# Editing a minibinder against Hha

An arginine ringed by acidic binder side chains marked one end of the site on Hha, the hemolysin expression modulator of Enterobacterales. All structures and binding effects here were computed, and none was tested by experiment.

Target sequence: MKTKTEWVLKLRRCSTTDTLQKVAERIKKRLSGKELGIFQLAADHRMAEITMQKLYDEVPFNVWKYIN

Starting minibinder, 85 residues: QNVLDADELFSKVEGKSPKEIAKITLRELDKQVPGLSENKKRKFAELVKDFIFVVAPGLTAEEKKEDFEELAKDYGIKVKFKENN

A model of the two together, with the target as the first chain:
Amino acid sequence: MKTKTEWVLKLRRCSTTDTLQKVAERIKKRLSGKELGIFQLAADHRMAEITMQKLYDEVPFNVWKYIN
Amino acid sequence: QNVLDADELFSKVEGKSPKEIAKITLRELDKQVPGLSENKKRKFAELVKDFIFVVAPGLTAEEKKEDFEELAKDYGIKVKFKENN
Repeated sequence: MKTKTEWVLKLRRCSTTDTLQKVAERIKKRLSGKELGIFQLAADHRMAEITMQKLYDEVPFNVWKYIN
Repeated sequence: QNVLDADELFSKVEGKSPKEIAKITLRELDKQVPGLSENKKRKFAELVKDFIFVVAPGLTAEEKKEDFEELAKDYGIKVKFKENN
């Protein structure tokens, strides 16, 4: 099972929100339970990074209000 | 004629860098799916790069085919695979 950090590092290959959304949709279809929850946190993290054009170790709480 | 030979594409991009994968994919789209808009060709070529490095690792051959076909469908691209069942 991958950690959130491992998933974020893989998802950093995606540079646009469009491809990230499509990639995440395919990956989520094959995950369930704890692994799906971990992946969703990583996908949300990467979405925030692309939106804000900045890499984070932890996304600041105030950033989440800019994420659609 | 919007049919892309996915097995041929995967064979041609094997071992290539992300930049090369996008370029090879765009070339194959121009050849095999000439009716697709340039914008869609470009966006799909970028998606193929991400698919290969992010989605495909850890999938079975059948899972790769299923996921690739669904992604291509979003761009109006039908794909074909060699019969190997």

That arginine, Hha's Arg30, paired with Glu63, Glu66 and Asp67 on binder helix 4, which also ran past target Arg26, Lys22 and Asp18. From binder helix 3, Val54 and Val55 met a hydrophobic patch at target Val23 and Ile27. Each candidate was made from the incumbent, the best design up to that point, and compared with it.

## 1. F53M

Phe53, on binder helix 3, rested against target Arg13. Predicted binding under F53M was improved, and the candidate became the incumbent. Methionine kept the contact, perhaps fitting along the arginine more easily than a rigid ring. Elsewhere, binder Leu59 reached target Arg30 and binder Asp67 paired with target Lys29. Binder Glu70 left target Arg26, while binder Leu71 and Asp74 left target Lys22.

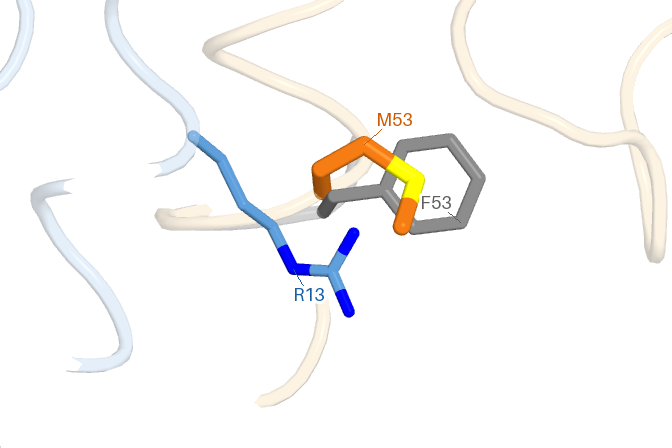
F53M beside target Arg13, with the old side chain gray, the new one orange and the target blue. Each close-up shows one of several predicted models, with close polar atoms joined by dashes; the discussion ignores those that don't recur across predictions.

## 2. E63Q

Glu63, on binder helix 4, lay against target Arg30 and formed a salt bridge with it. No effect on affinity was expected from E63Q, and the incumbent stayed. Glutamine kept the packing without the charge, suggesting that this salt bridge was dispensable.

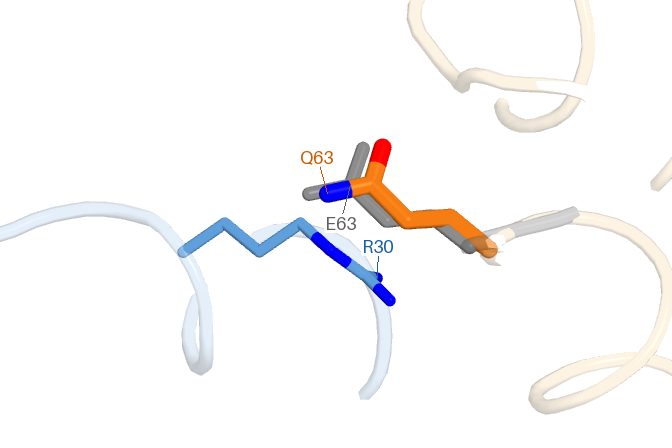
E63Q beside target Arg30.

## 3. D67E

Asp67, on binder helix 4, leaned on target Arg26 and formed salt bridges with Arg26, Lys29 and Arg30. Taken on its own, D67E appeared to disfavor binding in the model and was dropped. Glutamate engaged both arginines but lost Lys29. The shorter aspartate probably placed its charge better within this basic cluster.

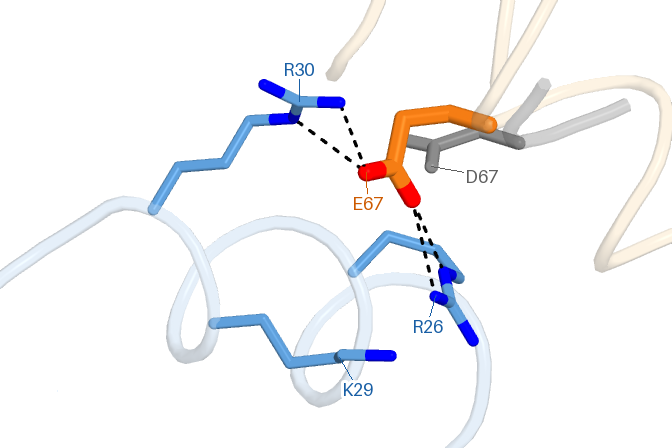
D67E among target Arg26, Lys29 and Arg30.

## 4. V79T

Val79 sat in a binder loop with no lasting contact to Hha. With V79T made, the binder was predicted to bind about equally well, so the incumbent stood. Threonine, similar in shape, also stayed clear of the target.

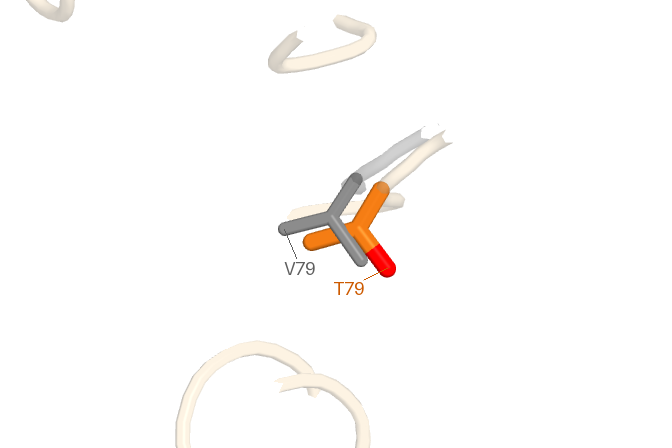
V79T, with no target residue near enough to draw.

## 5. D74R

Asp74, on binder helix 4, had lacked a steady partner since its salt bridge to target Lys22 lapsed. Checked in silico, D74R looked like a large downgrade and was discarded. The binder could no longer be placed reliably on Hha. Repulsion from nearby target Lys22 and Arg26 was a plausible cause.

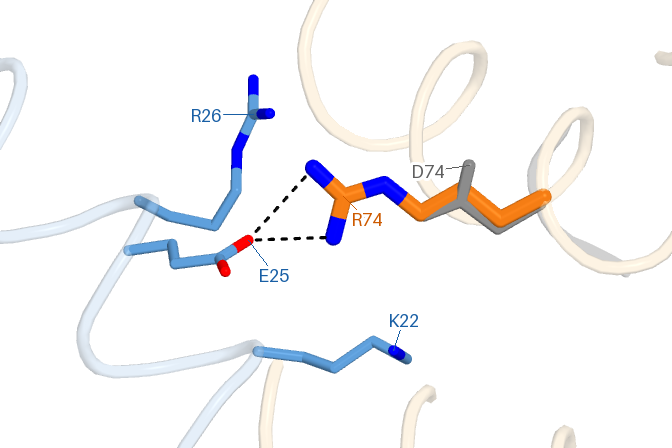
D74R near target Lys22, Glu25 and Arg26.

## 6. K49F

Lys49, on binder helix 3, only grazed target Arg13 and Ser15. With K49F, the binder's predicted hold loosened sharply, and lysine was retained. No dependable bound arrangement emerged. The faint original contacts did not explain so large a loss, though a bulky ring may have suited this polar edge poorly.

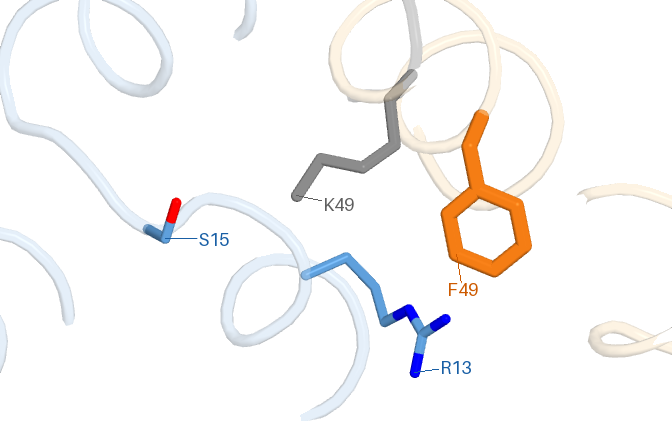
K49F near target Arg13 and Ser15.

## 7. M53Y+L71W

Met53, on binder helix 3, touched target Arg13, and Leu71, on helix 4, lay against target Arg26. Computed binding under M53Y+L71W was severely impaired, and neither edit was kept. The binder's position became uncertain. The larger aromatic side chains may have crowded the interface, but their separate effects were unknown.

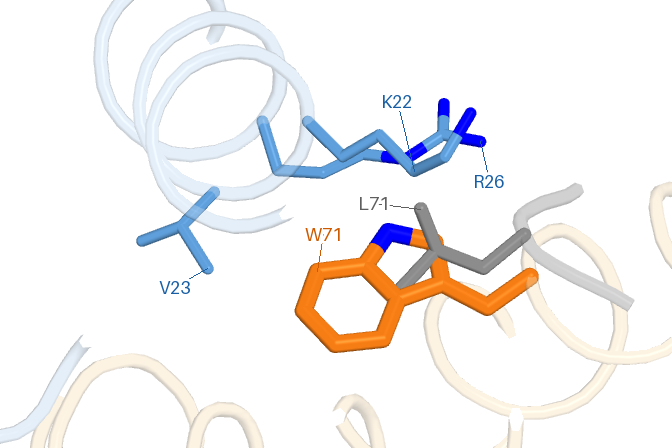
L71W near target Lys22, Val23 and Arg26.

## 8. G58D

Gly58, at the end of binder helix 3, had no consistent partner on Hha. The predicted effect of G58D on affinity was beneficial, making this the new incumbent. Aspartate formed salt bridges with target Lys2 and Lys10, apparently making use of positive charges that glycine had left unpaired.

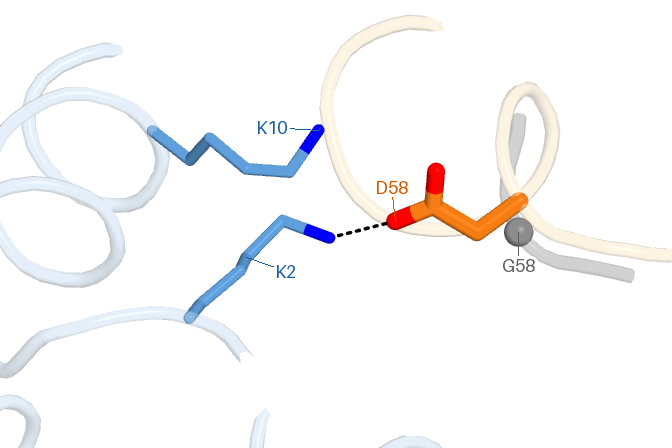
G58D beside target Lys2 and Lys10.

## 9. F10L+K43R

Neither Phe10, on binder helix 1, nor Lys43, on helix 3, engaged the target steadily. Taken together, F10L+K43R appeared to favor binding in the model, and both edits were carried forward. Arg43 formed a salt bridge with target Asp18, while Leu10 remained off the interface. Binder Asp74 also came near the like charge of target Glu25. Arginine's longer reach offered a likely explanation for the gain, but neither edit was tried alone.

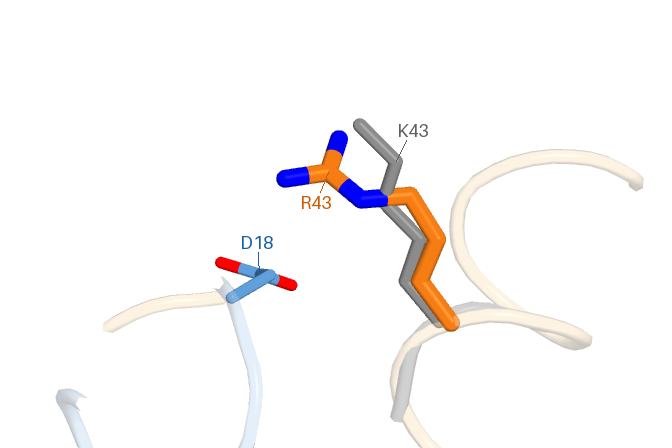
K43R beside target Asp18.

## 10. V54E

Val54, on binder helix 3, nestled among target Lys10, Arg13 and Val23. Once V54E was made, the binder was expected to bind far worse, so valine stayed. Glutamate formed salt bridges with Lys10 and Arg13 but gave up Val23. Binder Val55 gained contact with target Arg26, while the bridges from binder Asp58 to target Lys2 and binder Glu66 to target Lys29 disappeared. The new ion pairs probably could not repay the cost of putting a charge at the hydrophobic patch.

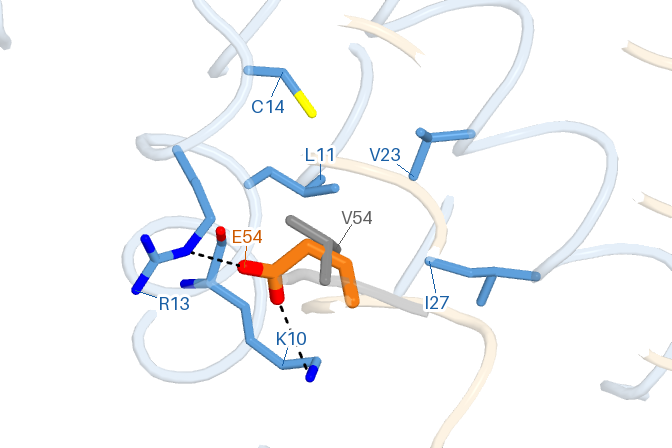
V54E among target Lys10, Leu11, Arg13, Cys14, Val23 and Ile27.

## 11. V55D

Val55, next along binder helix 3, covered target Val23 and Ile27. In silico, V55D looked like a major downgrade and was rejected. The model offered no trustworthy placement for the binder. Aspartate would likely have had to shed water against nonpolar side chains that gave it no hydrogen bonds in return.

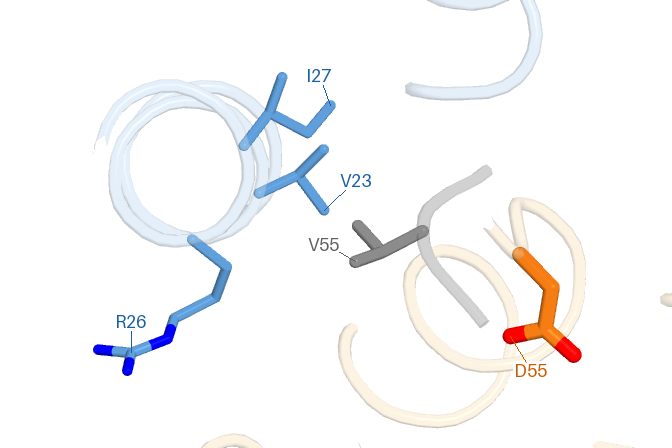
V55D, overlaid on the earlier design's pose, near target Val23, Arg26 and Ile27.

## 12. N2F

Asn2, in the binder's N-terminal loop, made no regular contact with Hha. With N2F, the modelled hold on the target was essentially unchanged, and the edit was set aside. Phenylalanine found no partner either, presumably lying too far from the site.

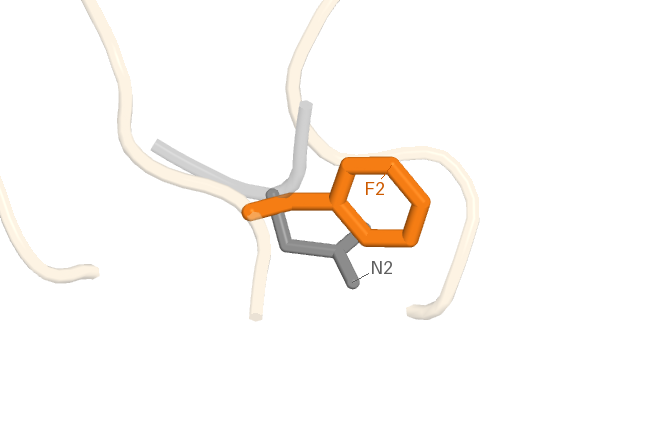
N2F, with no target residue within drawing range.

## 13. E46R

Glu46, on binder helix 3, brushed target Thr19. Predicted binding under E46R was preserved, and the incumbent remained. Arginine settled against target Thr16 and Thr19, but the added contact brought no evident gain. These uncharged neighbors may have had little preference between the two charges.

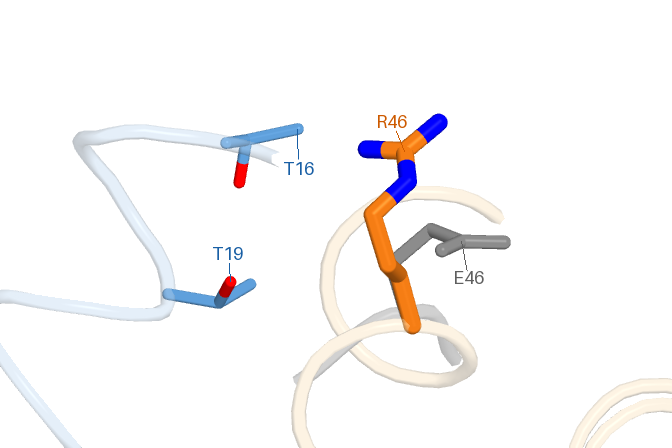
E46R beside target Thr16 and Thr19.

## 14. L71Q

Leu71, on binder helix 4, pressed against target Arg26. The computed effect of L71Q on affinity was strongly detrimental, and leucine was kept. Glutamine scarcely reached Arg26. Binder Glu70 gained salt bridges to target Arg26 and Lys29, but binder Glu66 lost Lys29 and binder Tyr75 lost its hydrogen bond to target Asp18. Leucine's nonpolar support for the arginine seemed to matter more than the new charge pairs.

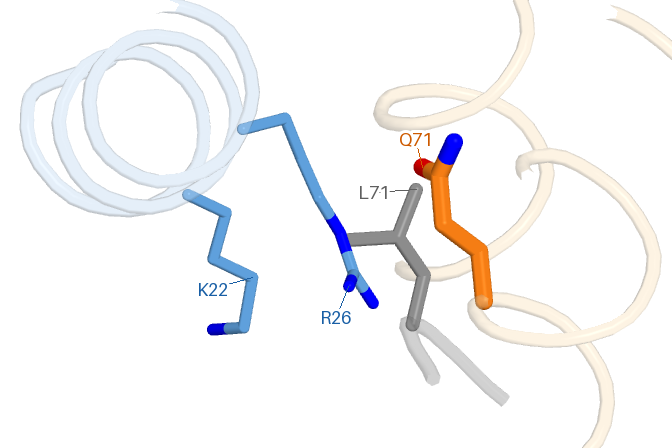
L71Q near target Lys22 and Arg26.

## 15. M53A+Y75N

Met53, on binder helix 3, contacted target Arg13. Tyr75, on helix 4, hydrogen-bonded to target Asp18 and lay along target Lys22. As a pair, M53A+Y75N appeared to disfavor modelled binding and was not adopted. Alanine still touched Arg13, whereas asparagine lost Asp18 and only skimmed Lys22. Binder Arg43 approached the like-charged Lys22, binder Val55 met target Arg26, and binder Glu66 lost target Lys29. Losing tyrosine's reach was a plausible cause, though the edits were not separated.

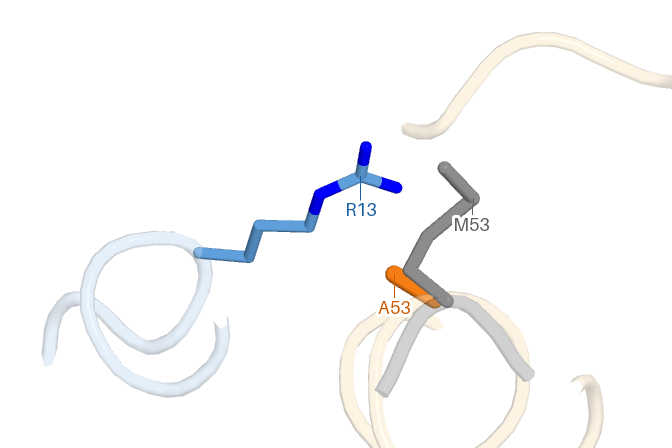
M53A beside target Arg13.

## 16. E66S

Glu66, on binder helix 4, formed a salt bridge with target Lys29. With E66S made, the binder was predicted to bind about as well, leaving the incumbent in place. Serine had no stable partner, and binder Val55 picked up target Arg26. Binder Asp67 also paired with Lys29, which may have made the lost bridge redundant.

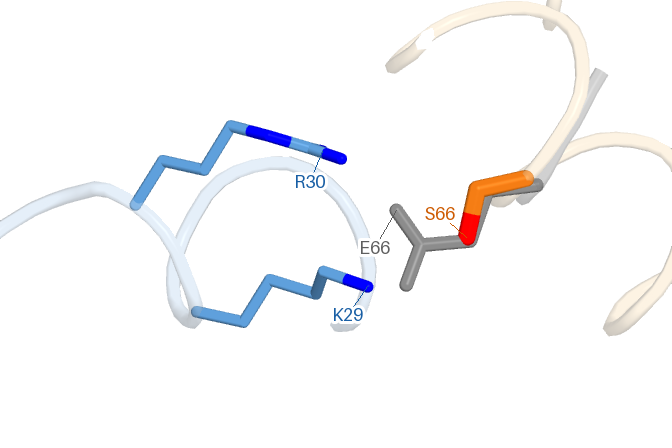
E66S near target Lys29 and Arg30.

## The final design

The best design was candidate 9, carrying F10L+K43R+F53M+G58D. It was predicted to bind far better than the start, with moderate confidence in its interface. In its model, binder Asp58 bridged only to target Lys2, and binder Asp74 again paired with target Lys22.

Final sequence: QNVLDADELLSKVEGKSPKEIAKITLRELDKQVPGLSENKKRRFAELVKDFIMVVAPDLTAEEKKEDFEELAKDYGIKVKFKENN

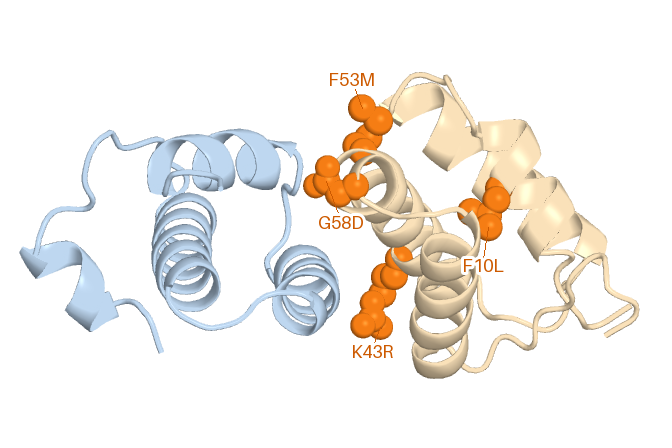
The whole final complex, with Hha pale blue, the binder pale orange and side chains that differ from the start as orange spheres.

## What Hha wants from a binder

The predictions favored a compact nonpolar center: binder Val54 and Val55 over target Val23 and Ile27, and binder Leu71 against target Arg26. Against target Arg13, methionine at binder position 53 was preferred to phenylalanine.

Around that center, they favored well-placed complementary charges, with binder Asp67 among target Arg26, Lys29 and Arg30, and binder Asp58 toward target Lys2. Binder Arg43 and Tyr75, both facing target Asp18, had support only from paired edits. The charges of binder Glu63 and Glu66 could each be spared singly.

The predictions argued against acids at binder positions 54 and 55, glutamine at 71, a longer acid at 67, arginine at 74, phenylalanine at 49, and large aromatics at 53 and 71 together. New salt bridges did not rescue predicted binding where they came at the expense of the nonpolar center.